Scientist: The target is 50S ribosomal protein L18 from Mesangiospermae: MVIPPPVRAPRVTQFLKPYVLKMHFTNQYVNAQVTHSPTATVASAASSQEKALRSTMENTRDVAAAAKIGKILGERLLLKDIPAVTVFLNRNQKYHGKVKAVIDSLREVGIKII

The starting antibody Fv, numbered sequentially along each chain, is: VH: QVQLQQSDAELVKPGASVKISCKASGYDIADYYMHWAKQKPEQGLEWIGYIHLKYDLDKYNEKFKGKATLTADKSSSTAYMQLNSLTSEDSAVYFCKRGYLSHWGQGTTLTVSS VL: DIQMTQSPASLSVSVGETVTITCRASENIYGIIAWYQQKQGKSPQLLVYAADKLYDGVPSRFSGSGSGTQYSLKINSLQSEDFGSYYCQHVDNGEITFGGGTRLEIK

Co-folded model of the target and the binder:
Amino acid sequence: MVIPPPVRAPRVTQFLKPYVLKMHFTNQYVNAQVTHSPTATVASAASSQEKALRSTMENTRDVAAAAKIGKILGERLLLKDIPAVTVFLNRNQKYHGKVKAVIDSLREVGIKII
Amino acid sequence: QVQLQQSDAELVKPGASVKISCKASGYDIADYYMHWAKQKPEQGLEWIGYIHLKYDLDKYNEKFKGKATLTADKSSSTAYMQLNSLTSEDSAVYFCKRGYLSHWGQGTTLTVSS
Amino acid sequence: DIQMTQSPASLSVSVGETVTITCRASENIYGIIAWYQQKQGKSPQLLVYAADKLYDGVPSRFSGSGSGTQYSLKINSLQSEDFGSYYCQHVDNGEITFGGGTRLEIK
Repeated sequence: MVIPPPVRAPRVTQFLKPYVLKMHFTNQYVNAQVTHSPTATVASAASSQEKALRSTMENTRDVAAAAKIGKILGERLLLKDIPAVTVFLNRNQKYHGKVKAVIDSLREVGIKII
Repeated sequence: QVQLQQSDAELVKPGASVKISCKASGYDIADYYMHWAKQKPEQGLEWIGYIHLKYDLDKYNEKFKGKATLTADKSSSTAYMQLNSLTSEDSAVYFCKRGYLSHWGQGTTLTVSS
Repeated sequence: DIQMTQSPASLSVSVGETVTITCRASENIYGIIAWYQQKQGKSPQLLVYAADKLYDGVPSRFSGSGSGTQYSLKINSLQSEDFGSYYCQHVDNGEITFGGGTRLEIK
């Protein structure tokens, strides 16, 4: 017997989840940003292109760079009292590799993934 | 306007427990991290831990695991810190703090004396 | 673990002087630092956040600066109400670390 997924009305919590993580990985860099959807503004971001970060990295595009960017982004979010984000995955992104590294680093610093 | 009002000074005997309260007004206590910090006379500030009620998050400084327990009650808009097995080393001023930047309670002086 | 070393531990100065207080981190903290003032018997009050951003209502004689591992709080033309203790704060993995503090006293 196949149990259908629970049918729920769209919950108010979907409108209460205004912070959305988006990640962009180039051949050279790791970029992650959190946007505030209601205002269409960037709440916080981190990139291995940043002068201060680039100088501390052996590689600006690998999984280790992604983990570092996730940690720095997470810490920046905490300073803005943003405790939770949802994740927008592009069709070419899955929870492994660099994507996993960013998300796991956010969790480690205390950001809830919802 | 955001205010954090802490409970009155406490004088307790070694081995006892105490529960310090922090009543929040001007915002929803469930939406922000609530931190606690310790300051011994003529010494610096030491972070104890935080709780985030909405997302069921907590984290403790290793030094305070087993010593401190953080809770909060949304309906009364009050955060609590319980300190167990008190010794003279626990004599200090304790602060609650909303989020990572501003808004501190006025402090609660705890004196542990035989 | 990131260690925050604040200096000096105490400083005796006169009204009108310029004061600089320094926090050194054991590794790059990327400007994730705040500065607090604590007057005797009171709670800390935020002065500067994100290394160099002045909190609303704080006098412009206060300023923050720095990058990498070294950050400073500067007080120009010290006023009598500025005496007290000062602390830096860093956040690492959701945990708060405070500097050891600087007591600023009247000479």

Colleague: All structures and binding changes here are computed predictions, not laboratory measurements.

Scientist: What happens with valine in place of heavy-chain Tyr33 and isoleucine in place of light-chain Val91?

Colleague: Tyr33 rests against target Leu78 and Pro83 and hydrogen-bonds to the Gly110 backbone, while Val91 grazes target Glu75, Leu78 and Leu79. The mutant badly underperforms the starting template in silico and has no reliable placement. Lost aromatic packing or crowding by isoleucine could be responsible.

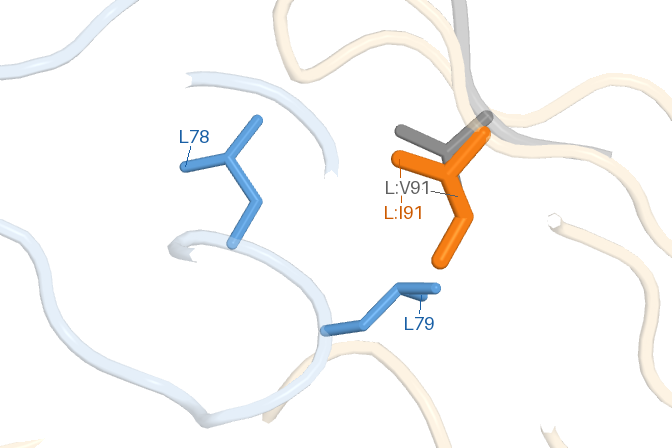
Light-chain isoleucine in place of Val91 is overlaid on the earlier pose, with the old side chain gray, the new one orange, and target Leu78 and Leu79 blue. These views use one predicted model apiece and draw its polar contacts as dashes; the text follows the consensus of the predictions, so the two can differ.

Scientist: And lysine in place of heavy-chain Tyr100, with valine in place of heavy-chain Leu101?

Colleague: Both original residues touch target Leu79, and Tyr100 also meets Leu78 and makes a backbone hydrogen bond to Asp81. The calculation strongly disfavors this pair, finding no dependable pose. A charge and a shorter side chain probably suit those greasy leucines poorly.

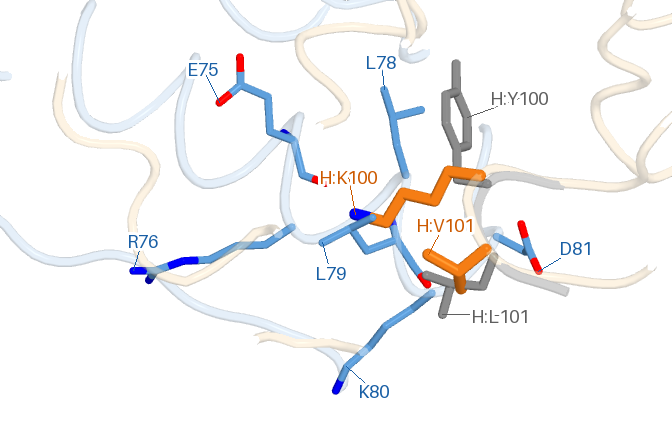
Heavy-chain Lys100 and Val101 are overlaid on the earlier pose near target Leu78, Leu79 and Asp81.

Scientist: What about serine in place of heavy-chain Tyr33 and glutamate in place of light-chain Asp92?

Colleague: Tyr33 covers target Leu78 and Pro83, and Asp92 forms a salt bridge with target Lys71, close to Glu75. This mutant is heavily disfavored, with no convincing pose. Serine may sacrifice packing, while the longer acid may feel more repulsion from Glu75.

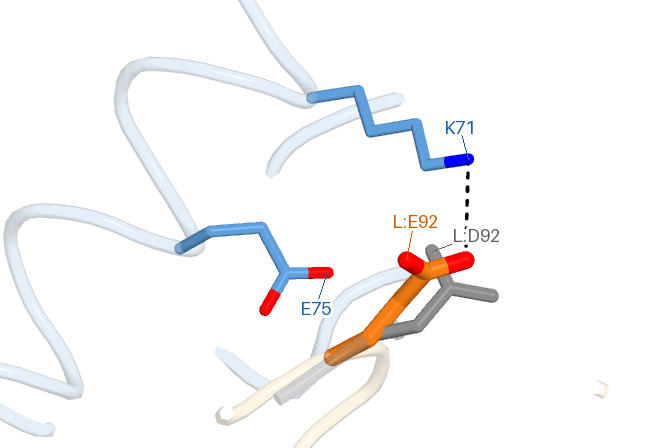
Light-chain glutamate in place of Asp92 appears with target Lys71 and Glu75.

Scientist: Alanine in place of heavy-chain Tyr55, and glycine in place of light-chain Asn93?

Colleague: Tyr55 lies across target Pro83, Ala84, Lys112 and Ile114, and the Asn93 backbone bonds to target Glu75. The pair underperforms severely in silico, leaving the placement uncertain. Alanine presumably cannot cover that patch, and glycine may loosen its loop.

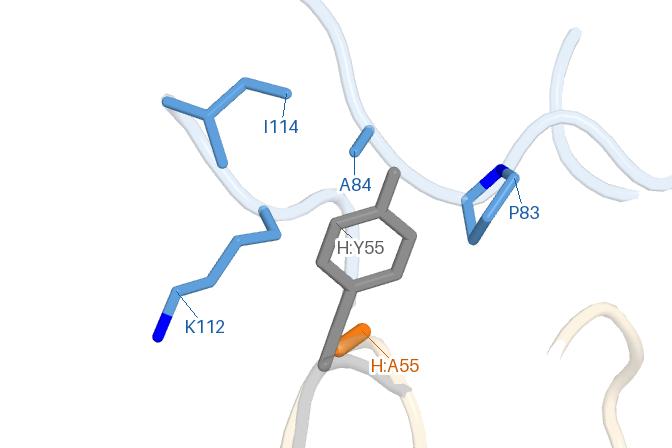
Heavy-chain Ala55 is overlaid on the earlier pose near target Pro83, Ala84, Lys112 and Ile114.

Scientist: Suppose the light chain has glycine in place of Asn93 and leucine in place of Gly94?

Colleague: The original backbones hydrogen-bond to target Glu75 and Val109, respectively. The calculation strongly disfavors the mutant and settles on no pose. Leucine may not fit where the two backbones approach closely.

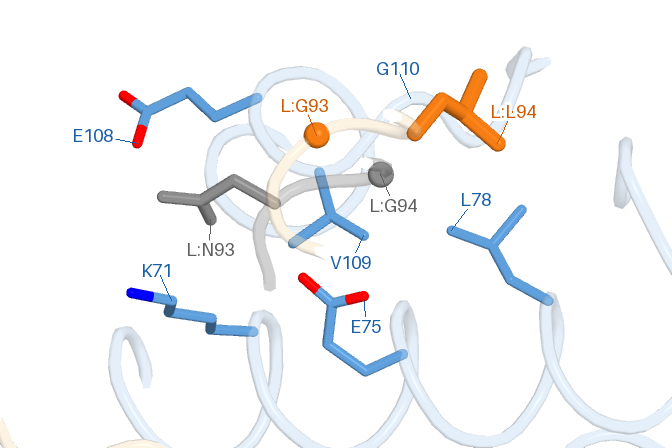
Light-chain Gly93 and Leu94 appear with target Glu75 and Val109.

Scientist: And leucine in place of light-chain Asn93?

Colleague: Asn93 contacts target Glu75 through its backbone. This mutant outperforms the template in silico and replaces it. Leucine keeps that bond and adds packing against target Lys71 and Glu108, while light-chain Tyr30 gains target Thr56. The hydrocarbon stems of those charged residues probably offer leucine a nonpolar surface.

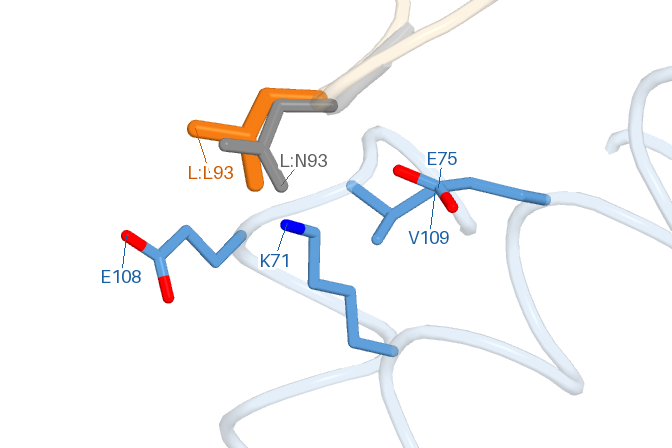
Light-chain leucine in place of Asn93 appears with target Lys71, Glu75 and Glu108.

Scientist: How about leucine in place of heavy-chain Tyr55 and glutamine in place of light-chain Asp92?

Colleague: Tyr55 spans the target's Pro83 patch, and Asp92 pairs with target Lys71. The mutant underperforms in silico. Leucine retains only target Lys112, and glutamine touches Glu75 without the salt bridge. Heavy-chain Tyr33 and His52 also lose Pro83, so reduced packing and lost charge pairing may both matter.

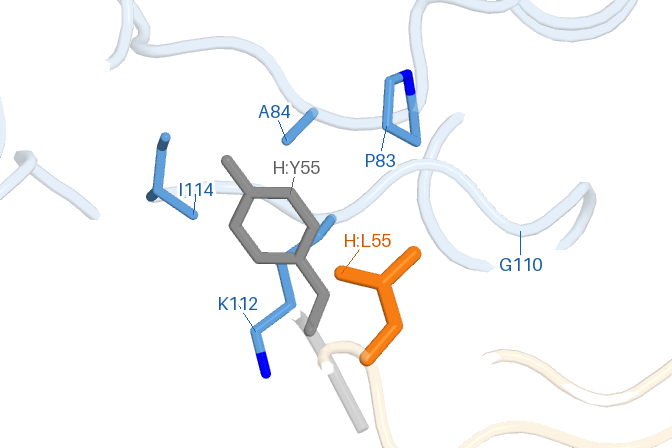
Heavy-chain leucine in place of Tyr55 appears with target Pro83 and Lys112.

Scientist: Aspartate in place of heavy-chain Tyr55, with phenylalanine in place of light-chain Leu93?

Colleague: Tyr55 covers that same largely nonpolar patch, and Leu93 leans on target Lys71 and Glu108. The calculation disfavors this sharply, giving no trustworthy pose. Burying aspartate is probably costly, and phenylalanine may be too bulky.

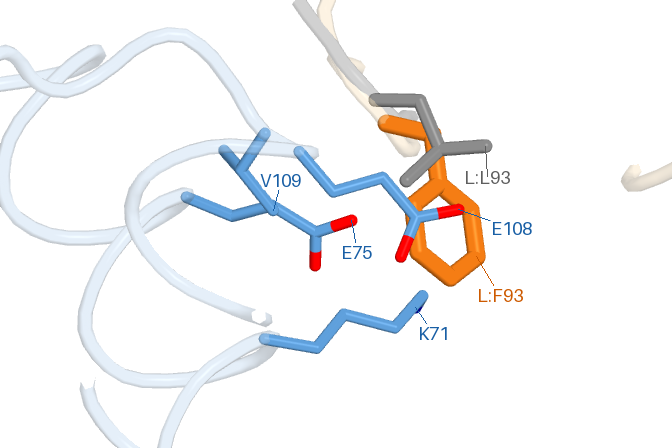
Light-chain phenylalanine in place of Leu93 appears with target Lys71 and Glu108.

Scientist: What of leucine in place of heavy-chain Tyr33 and valine in place of light-chain Tyr30?

Colleague: Tyr33 meets target Leu78, Pro83 and Gly110. Tyr30 touches target Leu53, Thr56 and Ile72 and hydrogen-bonds to Lys68. The mutant underperforms in silico. Its pose shifts, leucine makes no lasting contact, and valine keeps only Ile72, suggesting that the smaller side chains lack reach.

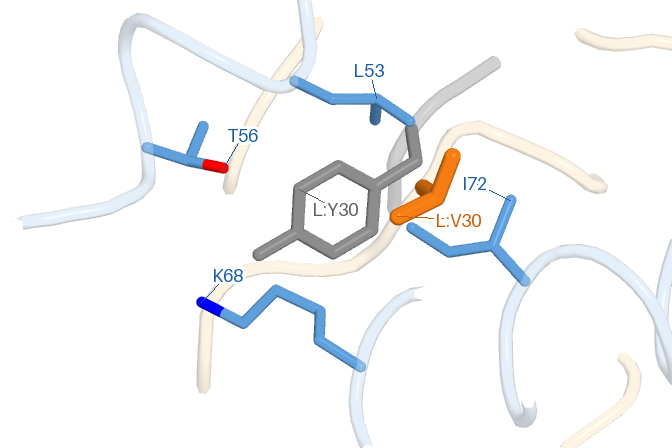
Light-chain valine in place of Tyr30 appears with target Leu53, Thr56, Lys68 and Ile72.

Scientist: In the light chain, lysine in place of Val91 and serine in place of Gly94?

Colleague: Val91 brushes target Glu75, Leu78 and Leu79, and Gly94 bonds to the target's Val109 backbone. The pair is strongly disfavored and cannot be placed reliably. Charge beside the leucines or strain in the loop might explain it.

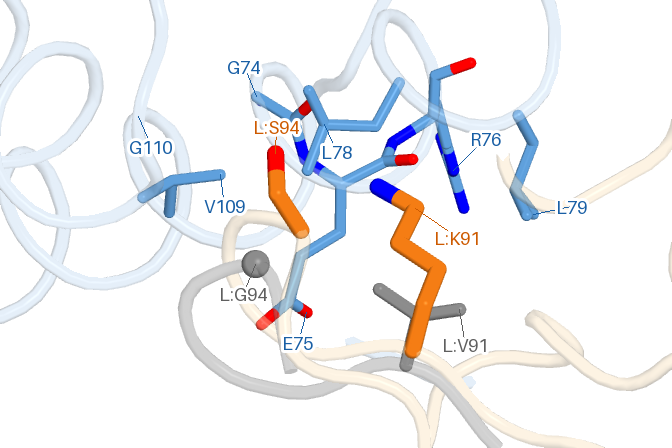
Light-chain Lys91 and Ser94 are overlaid on the earlier pose near target Leu78, Leu79 and Val109.

Scientist: In the heavy chain, arginine in place of Tyr55 and lysine in place of Tyr100?

Colleague: These tyrosines cover the target's Pro83 patch and Leu78, respectively. The mutant underperforms by a wide margin in silico, without a credible pose. Flexible cations seem poor replacements for rings on these surfaces.

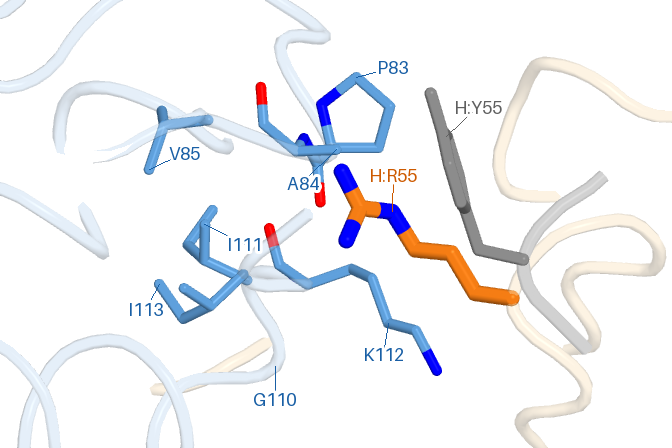
Heavy-chain Arg55 is overlaid on the earlier pose near target Pro83 and Lys112.

Scientist: Phenylalanine in place of heavy-chain Tyr100, and leucine in place of light-chain Ile33?

Colleague: Tyr100 touches target Leu78 and bonds through its backbone to Asp81, whereas Ile33 has no stable contact. The calculation favors this mutant, which becomes the template. Phenylalanine keeps Leu78 without the Asp81 bond, and leucine stays off the target. The hydroxyl appears dispensable, but the contacts do not explain the gain.

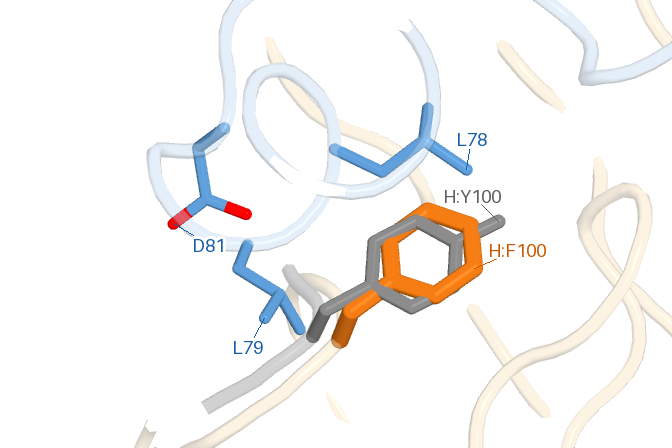
Heavy-chain phenylalanine in place of Tyr100 appears with target Leu78, Leu79 and Asp81.

Scientist: What about phenylalanine in place of heavy-chain Tyr33 and glutamine in place of heavy-chain Tyr50?

Colleague: Tyr33 contacts target Leu78, Pro83 and Gly110, while Tyr50 skims target Val109 and Gly110. This pair greatly underperforms in silico. Phenylalanine preserves the packing but loses the Gly110 hydrogen bond, and light-chain Tyr30 loses its bond to target Lys68. Those losses may contribute, as may removing the Tyr50 ring.

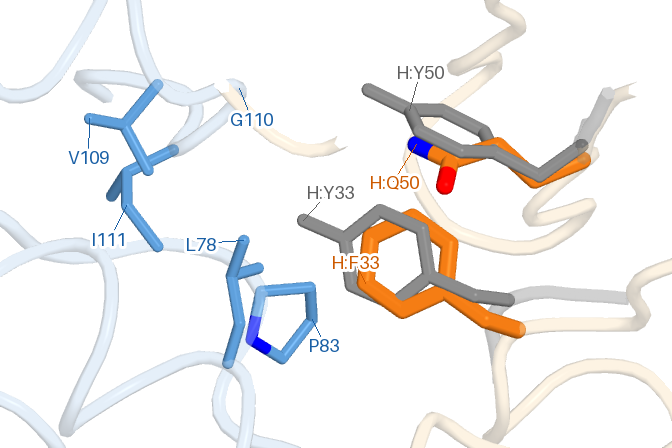
Heavy-chain Phe33 and Gln50 appear with target Leu78, Pro83, Val109 and Gly110.

Scientist: Tyrosine in place of heavy-chain Leu57, with arginine in place of light-chain Ile32?

Colleague: Leu57 rests on target Lys112, and Ile32 on target Glu75 and Leu79. The calculation strongly disfavors the mutant, and no clear pose emerges. Either larger side chain could crowd the interface.

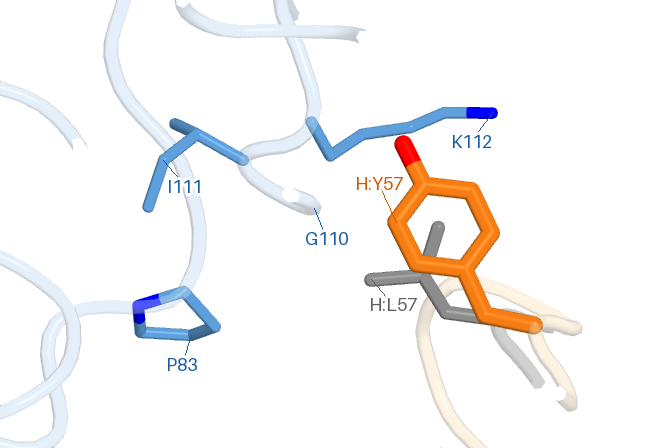
Heavy-chain Tyr57 is overlaid on the earlier pose near target Pro83 and Lys112.

Scientist: And asparagine in place of heavy-chain Tyr32, with leucine in place of light-chain Glu95?

Colleague: Tyr32 touches target Asp81, while Glu95 has no persistent contact. The mutant outperforms in silico and becomes the template. Neither new residue steadily touches the target. Heavy-chain Tyr33 trades target Leu78 and Gly110 for Asp81, and heavy-chain Tyr55 and Lys59 gain hydrogen bonds to target Lys112 and Val109, respectively. Light-chain Gly94 loses its Val109 bond. The benefit seems indirect and cannot be assigned to either substitution.

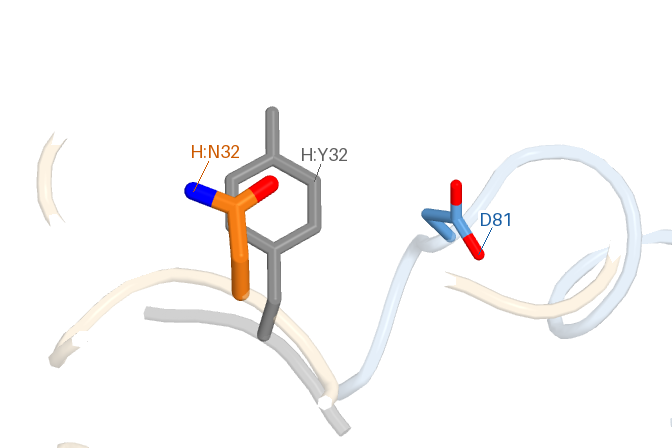
Heavy-chain asparagine in place of Tyr32 appears with target Asp81.

Scientist: Tyrosine in place of heavy-chain His52?

Colleague: His52 sits against target Pro83. The calculation rates the mutant about level, so the template stays. Tyrosine makes the same contact, suggesting that either ring serves.

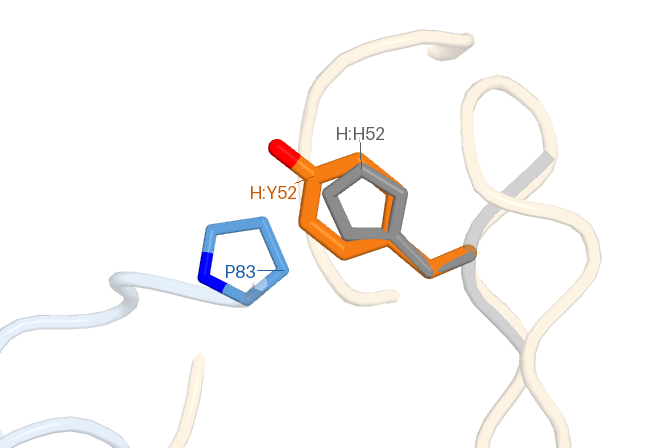
Heavy-chain tyrosine in place of His52 appears with target Pro83.

Scientist: Glutamate in place of heavy-chain Ser102, and lysine in place of light-chain Tyr55?

Colleague: Ser102 just reaches target Asp81, and this tyrosine has no regular contact. Performance in silico is essentially unchanged, and the template stands. Neither replacement engages the target, probably because both positions are peripheral.

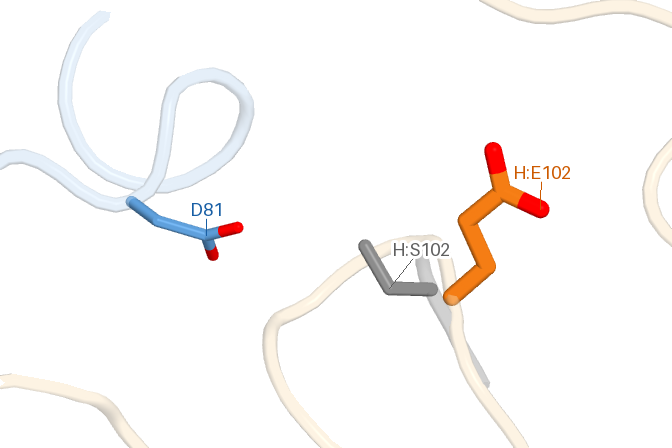
Heavy-chain glutamate in place of Ser102 appears with target Asp81.

Scientist: Which design is best overall?

Colleague: The one carrying heavy-chain Asn32 and Phe100 with light-chain Leu33, Leu93 and Leu95. It far outperforms the start in silico, with a confidently predicted interface: VH: QVQLQQSDAELVKPGASVKISCKASGYDIADNYMHWAKQKPEQGLEWIGYIHLKYDLDKYNEKFKGKATLTADKSSSTAYMQLNSLTSEDSAVYFCKRGFLSHWGQGTTLTVSS VL: DIQMTQSPASLSVSVGETVTITCRASENIYGILAWYQQKQGKSPQLLVYAADKLYDGVPSRFSGSGSGTQYSLKINSLQSEDFGSYYCQHVDLGLITFGGGTRLEIK

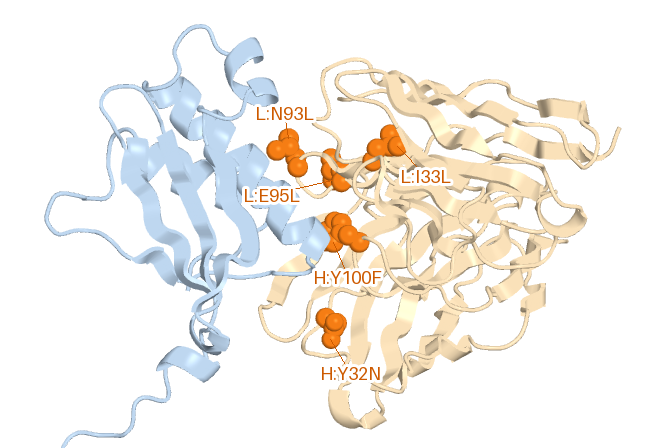
The final complex shows the target in pale blue and the binder in pale orange, with substituted side chains as orange spheres.

Scientist: So what does this target want from a binder?

Colleague: The predictions favor nonpolar cover for target Leu78 and Leu79, supplied by heavy-chain Phe100 and Leu101 and light-chain Ile32 and Val91. Around target Pro83 they favor rings: heavy-chain Tyr33, Tyr55, and histidine or tyrosine at 52. Nearby, heavy-chain Leu57 meets target Lys112, and heavy-chain Lys59 bonds to the target backbone at Glu108 and Val109.

In the light chain, they favor Tyr30 reaching target Leu53, Lys68 and Ile72, Asp92 pairing with target Lys71, and Leu93 lying against target Lys71, Glu108 and Val109. Only that leucine's benefit is isolated by a single substitution.

They disfavor shrinking heavy-chain Tyr33 or Tyr55, putting charges on the nonpolar patches, and enlarging light-chain Gly94, though each of these warnings rests on paired substitutions.